# Recognizing a DUF2442 protein with a minibinder

A phenylalanine sits in a loop of the target, a DUF2442 domain-containing protein from Alphaproteobacteria, offering its ring to a partner. The site also includes acidic side chains, accessible backbone and a small proline-leucine patch. The partner here is a 94-residue minibinder.

Target: MLTKVTSLRKLDGFQLSVRFADGSEGVHDFAEMVREPGPLTEPLRDEAYFARVFLEFGAPTWPNGFDIAPEWLRREMSAAGELGHVAAE

Starting binder: QEEYLYVKVNYLDKNGNLKRISLILLGGKLVYIKAIGASEDAIAYVEEKAKKYGVDDKEAAAEDIEAYFKENGLKILQLEIRLLEAEDVEEELQ

Backbone model:
């Protein structure tokens, strides 16, 4: 089963609620990511630009083409204890 | 069942300008391409290596692409080679 994001919900600041195809869901704070140096991440430091995130081929994506690999994101959120399970039905 | 191979390259050209190549192959056939500012040579090389190695050896494809970009003074910022499910590709391409 390929890991993919199925839903994003924008929260305050750099936080997103993320749901994966396996039914896991949680909130991740991307503040550390947007502080990484580099031309792809620097525009994301503007909260209005960050909020323009969308899903493309199962990955959170921004208009400049930067995206987050869904497998990487799921591993990070799991390791941080951020994921819970959505009840079936 | 045949698998969709997605290749995405975000890079800086020799002048520091951001460029993007995104493509999808199904069974070695190009079924999606979106390139923003990328040179024809870079696009052709990425497509060639994606077709050559396909889903069988994504690491070899990445190594060849990285070497080509480095030799031509192009700086890769993000290189993704991953599989997509047919459902997701078909929905996005409608």
């Amino acid at each position: 089963m390929l890991t993919k994001v199925t839903s994003l919900r924008k929260l305050d600041g750099f936080q997103l609620s993320v749901r994966f195809a396996d039914g896991s869901e949680g909130v991740h704070d991307f503040a550390e990511m947007v502080r990484e140096p580099g031309p792809l991440t620097e525009p994301l430091r503007d909260e209005a630009y960050f909020a323009r995130v969308f899903l493309e081929f199962g990955a959170p994506t921004w208009p400049n083409g930067f995206d987050i690999a869904p497998e990487w994101l799921r591993r990070e959120m799991s390791a941080a204890g951020e994921l819970g399970h959505v009840a079936a039905e | 069942q045949e698998e969709y191979l997605y290749v995405k390259v975000n890079y800086l050209d020799k002048n520091g300008n951001l460029k993007r190549i995104s493509l999808i192959l199904l069974g070695g056939k190009l079924v999606y391409i979106k390139a923003i500012g990328a040179s024809e040579d870079a696009i052709a090389y990425v497509e060639e290596k994606a077709k050559k190695y396909g889903v069988d050896d994504k690491e070899a494809a990445a190594e060849d692409i990285e070497a080509y970009f480095k030799e031509n003074g192009l700086k890769i910022l993000q290189l993704e080679i991953r599989l997509l499910e047919a459902e997701d590709v078909e929905e996005e391409l409608q």

Initially, binder residues Y6, I24, Y32, L84 and E92 surround that phenylalanine, target F57. Binder K8 and Q78 meet target D67, while binder L77 covers target P39 and L40.

All structures and effects on binding are computed estimates, presumably reasonable but not measured. Each variant is compared with the reference, the best design so far, and its swaps are carried forward only where stated.

## R82E and E92R

Binder R82 and E92 both hydrogen-bond to the backbone of target F57, and R82 also rests on target P70. If both charges are reversed, binding is predicted to weaken sharply. No reliable pose emerges. Losing the arginine's contacts may contribute, but the two swaps cannot be separated.

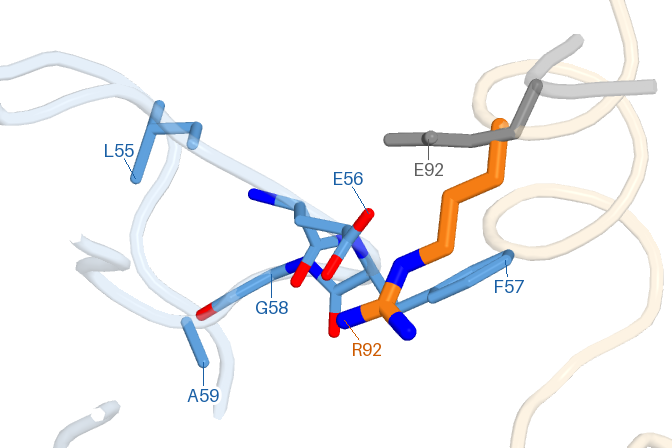
E92R is laid onto the earlier pose, with the old side chain gray, the new one orange, and target residues including E56 and F57 blue. Here and below, any dashes link polar atoms that lie close in one sampled model; a bond that most other predictions lack is treated as absent in the text.

## E92Q

Binder E92 lies against target F57 as well as bonding to its backbone. The E92Q variant is predicted to engage the target more strongly, and becomes the reference. Glutamine keeps both contacts and adds packing against target E56, probably because a neutral amide approaches that acid more easily than a carboxylate can.

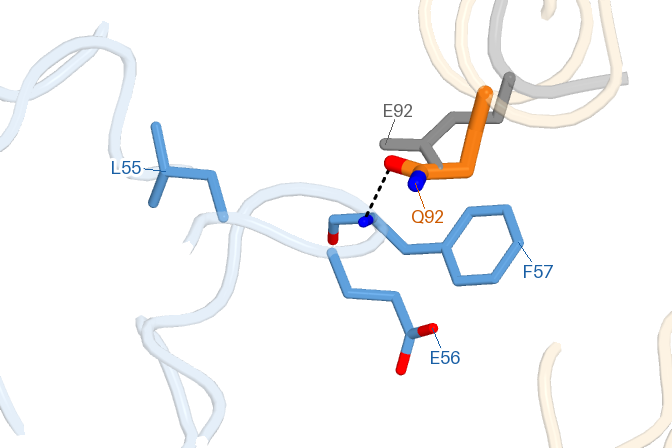
E92Q is shown beside target L55, E56 and F57.

## R20E

Binder R20, on the second strand, touches target G65. Modeling suggests that R20E costs the binder much of its affinity. The complex is no longer placed with confidence, perhaps because another negative charge suits this acidic site poorly.

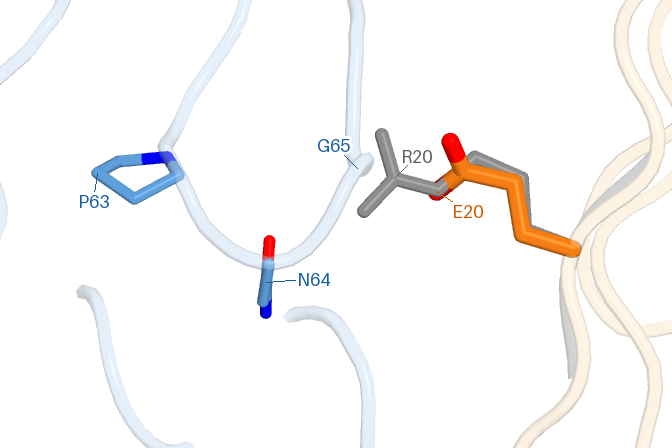
R20E is laid onto the earlier pose near target P63, N64 and G65.

## Y6V and E80N

Binder Y6 contacts target F57, while binder E80 sits near the like charge of target D67. Together, Y6V and E80N are expected to weaken binding greatly. There is no dependable pose to inspect. Valine may be too short to replace the ring, though neither swap is tested alone.

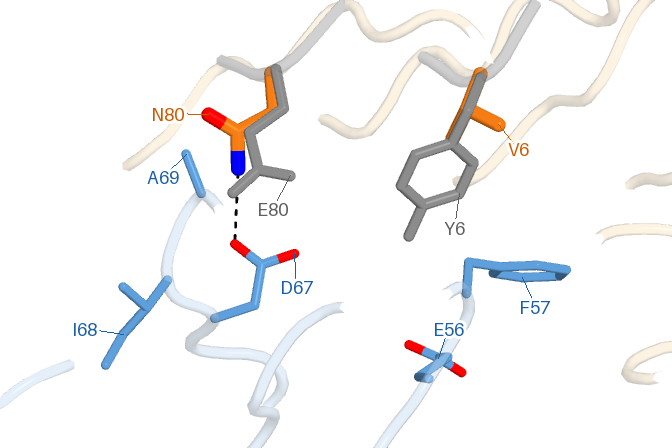
E80N and Y6V appear with target residues including F57 and D67.

## Y6F

This swap removes only the hydroxyl from binder Y6, a neighbor of target F57. Swapping in Y6F leaves predicted binding about as strong as before. The ring still meets F57, suggesting that the hydroxyl is dispensable. Binder K8 gains a salt bridge to target E56, without evident benefit.

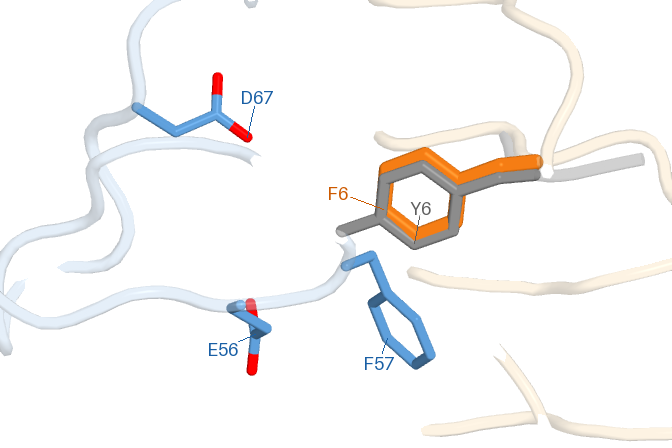
Y6F is shown with target E56, F57 and D67.

## L77K and E80T

Binder L77 covers target P39 and L40, and binder E80 lies near target D67. Incorporating L77K and E80T is predicted to leave affinity about the same. Lysine still reaches the patch, threonine hydrogen-bonds to D67, and binder K8 pairs with target E56. The swaps could each be neutral, or their effects could cancel.

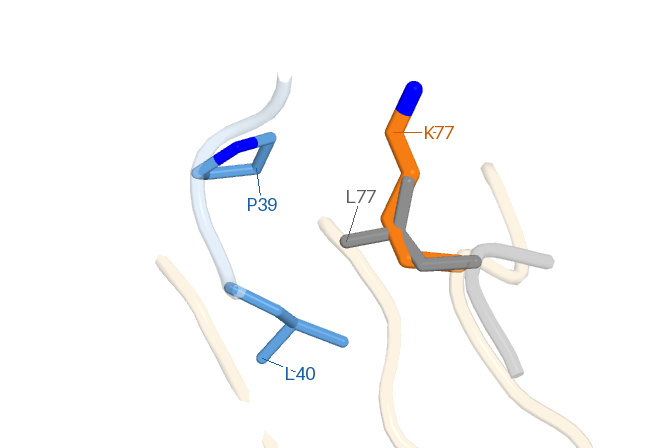
L77K is shown against target P39 and L40.

## L77F and E87D

In the reference, binder L77 rests on target P39 and L40, and binder E87 forms a salt bridge with target K4. If L77F and E87D are introduced, modeled binding falls steeply. The binder's placement becomes uncertain. A rigid ring might crowd the patch, or the shorter acid might reach K4 poorly.

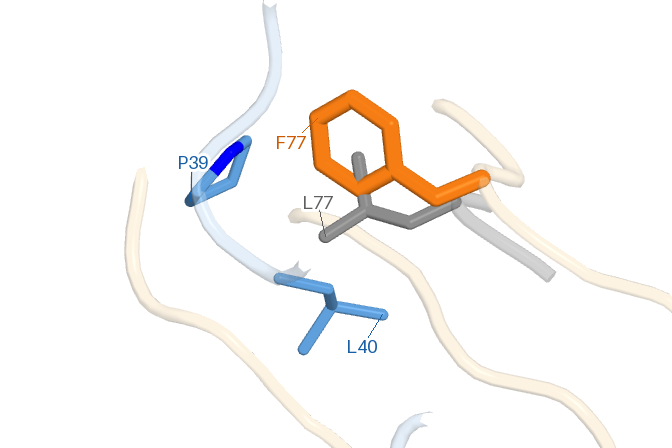
L77F appears beside target P39 and L40.

## Y6N and L83Y

Binder Y6 leans on target F57, and binder L83 on target L2. The variant with Y6N and L83Y is predicted to engage the target far less strongly than the reference. It has no well-defined pose. As with valine, losing the ring at position 6 is a plausible cause, but the bulkier residue at 83 may share responsibility.

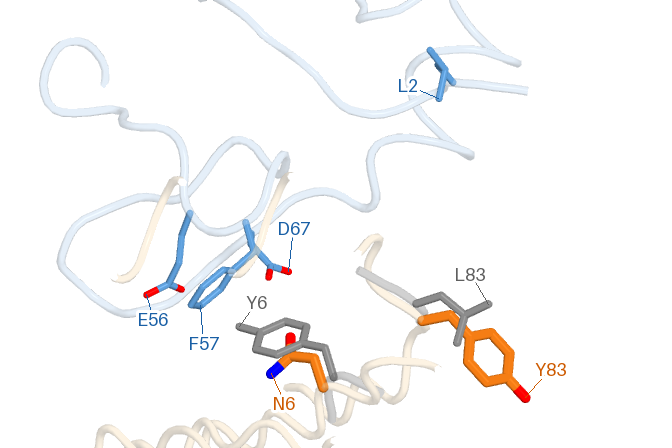
Y6N and L83Y are shown with target L2, E56, F57 and D67.

## Q78R

Binder Q78 touches target F66 and hydrogen-bonds to both the backbone and side chain of target D67. Modeling suggests a large loss of affinity upon Q78R, and yields no trustworthy arrangement. Although arginine complements an acid in charge, it probably cannot reproduce the fit of a shorter amide that both donates and accepts hydrogen bonds.

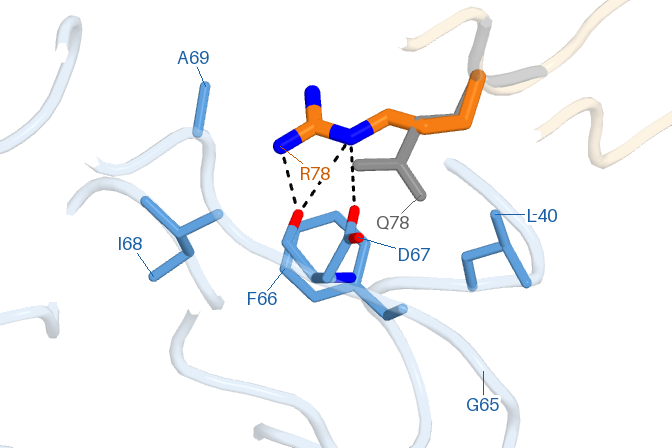
Q78R appears among target residues including L40, F66 and D67.

## I24Q and E87D

Binder I24 flanks target F57, while binder E87 pairs with target K4. I24Q with E87D is expected to weaken binding severely. No convincing complex results. A polar amide may spoil the nonpolar surroundings of F57, but E87D also occurs in the unfavorable L77F variant and could contribute to both losses.

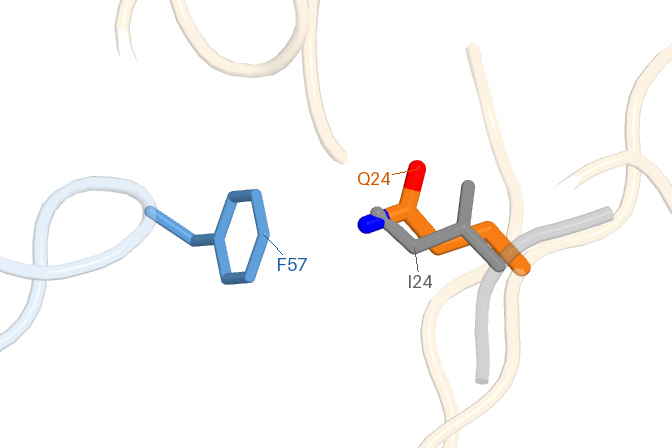
I24Q is shown next to target F57.

## E80T

Binder E80, still close to the negative charge of target D67, now changes alone. Swapping in E80T gives a stronger predicted binder, and this variant, which retains E92Q, becomes the reference.

Threonine hydrogen-bonds to D67, likely replacing repulsion with attraction. Binder K8 gains its bridge to target E56, and packing against target G65 passes from binder R20 to N10. The result implies that L77K offsets this benefit when the two swaps are paired.

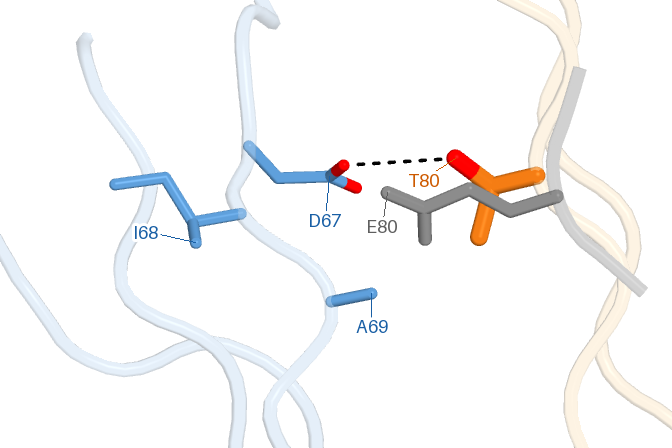
E80T is shown with target D67, I68 and A69.

## G27E

Binder G27 lies in a loop and makes no lasting contact with the target. Incorporating G27E has little effect on computed affinity. The glutamate also finds no steady partner, which presumably explains why its charge is tolerated.

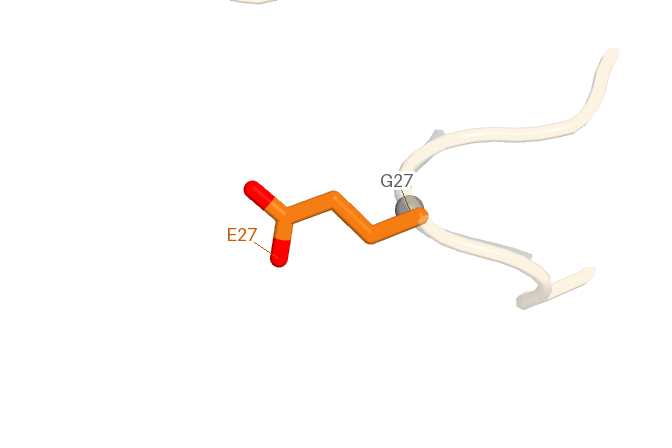
G27E is shown with no target residue close enough to draw.

## Q78I

Binder Q78 holds target D67 through hydrogen bonds and lies against target F66. If Q78I is introduced, binding is predicted to weaken greatly. Isoleucine contacts target L40 and F66, but its side chain cannot hydrogen-bond. Binder T80 also loses its bond to D67, and binder Y32 leaves target F57. Nonpolar packing appears to be a poor substitute for this polar network.

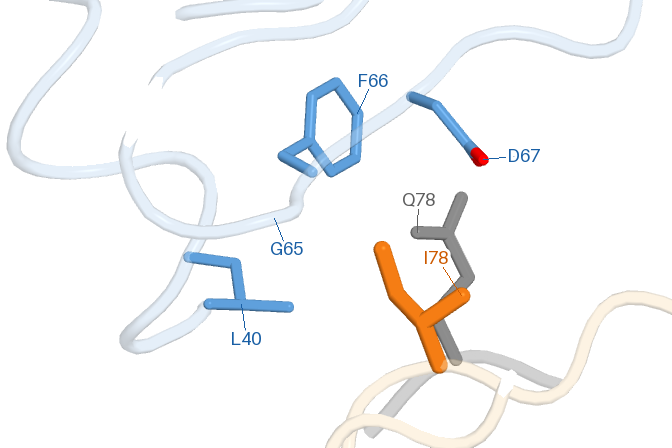
Q78I appears with target L40, G65, F66 and D67.

## E3L and Y6F

Binder E3, in a loop, has no steady target contact, whereas binder Y6 meets target F57. The variant with E3L and Y6F is predicted to engage the target more strongly, and both swaps join the reference.

F6 keeps the ring contact, and binder L3 only grazes target L2. Since Y6F alone is neutral in an earlier background, removing the acid at position 3 may be what helps. E3L is never isolated, however, and the contacts explain little of the gain.

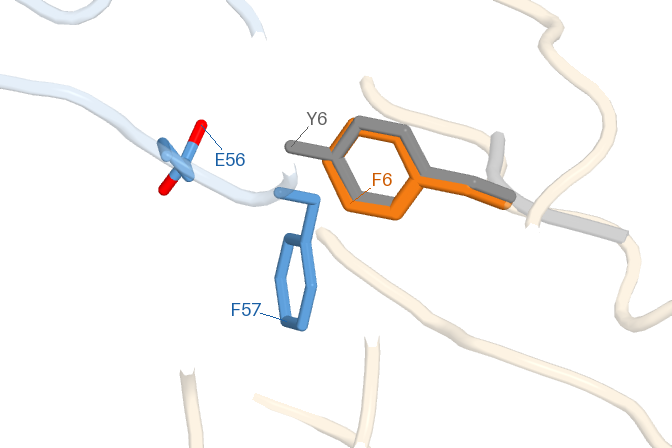
Y6F is shown beside target E56 and F57.

## L77M and R82M

Binder L77 covers target P39 and L40, while binder R82 touches target P70 and bonds to the backbone of target F57. Modeling suggests that the binder loses affinity with methionine at both positions.

M77 keeps the patch covered, and M82 contacts target A59 and P70 without the backbone bond. Binder L83 gains contact with target L2, but binder N10 loses its packing on target G65, and binder E87 its bridge to target K4. The missing arginine bond is a plausible cause, though not an isolated one.

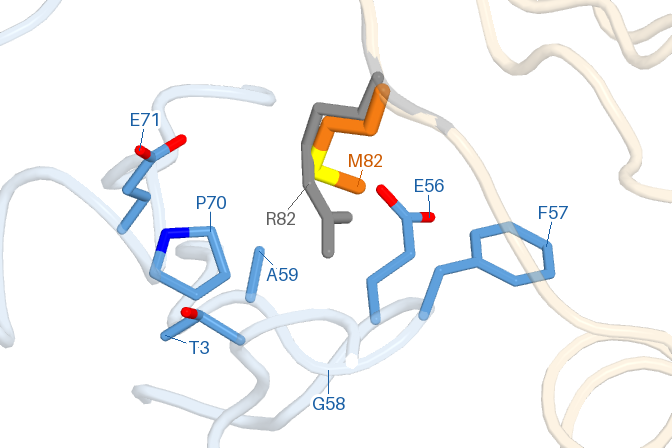
R82M appears among target residues including F57, A59 and P70.

## L23V

Binder L23, on the second strand, has no persistent contact with the target. L23V is expected to leave binding essentially as is. Valine likewise stays out of the interface. The bridge from binder E87 to target K4 disappears, suggesting that it contributes little.

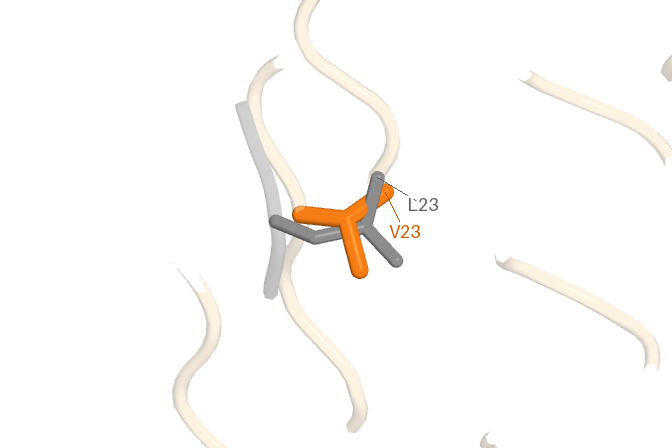
L23V is shown with no target residue within drawing range.

## N10V

Binder N10 touches target L40 and G65 and hydrogen-bonds to the G65 backbone. Swapping in N10V leaves a roughly equal predicted binder. Valine keeps the packing but drops the bond. Binder K8 also stops packing against target D67, and binder E87 loses its bridge to target K4. Filling the space may matter more here than hydrogen bonding.

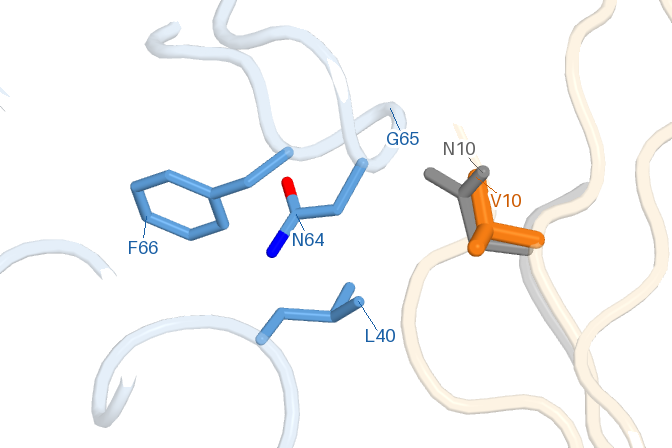
N10V is shown with target L40, N64, G65 and F66.

## The design with E3L, Y6F, E80T and E92Q

The best design overall carries these four swaps. It is predicted to bind far better than the starting binder, and its interface is modeled with confidence.

Final binder: QELYLFVKVNYLDKNGNLKRISLILLGGKLVYIKAIGASEDAIAYVEEKAKKYGVDDKEAAAEDIEAYFKENGLKILQLTIRLLEAEDVEEQLQ

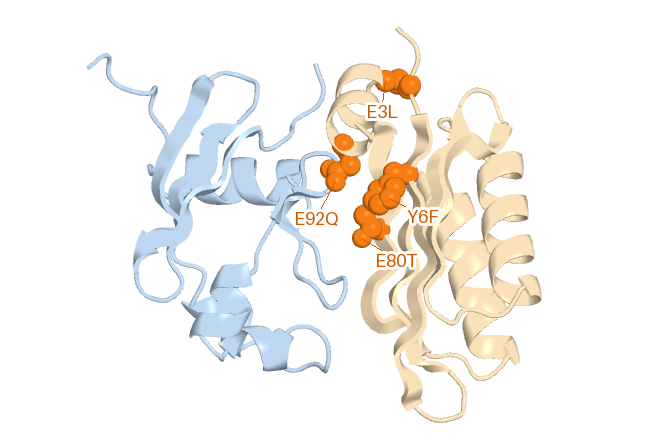
The whole final complex shows the target in pale blue, the binder in pale orange, and the side chains that differ from the start as orange spheres.

## What this target wants from a binder

The predictions favor a largely nonpolar enclosure for target F57, built from an aromatic ring at binder position 6 together with I24, Y32, L84 and L93. They also favor hydrogen bonds to the F57 backbone from binder R82 and a neutral Q92.

Around target D67, the preferred binder residues are glutamine at 78 and threonine at 80, with K8 bridging to target D67 and E56. Binder R20, which finally bonds to the backbone of target P63 and N64, is worth keeping, as is leucine at 77 over target P39 and L40. Binder acids E85, E87 and D88 face a positive partner, target K4. Binder positions 10, 23 and 27 tolerate the swaps tried.

The predictions argue against acids at binder positions 20, 80 and 92, and against trading Q78 for either arginine or isoleucine. Less certainly, because the evidence comes from paired swaps, they discourage removing the ring at 6, making 24 polar or replacing R82.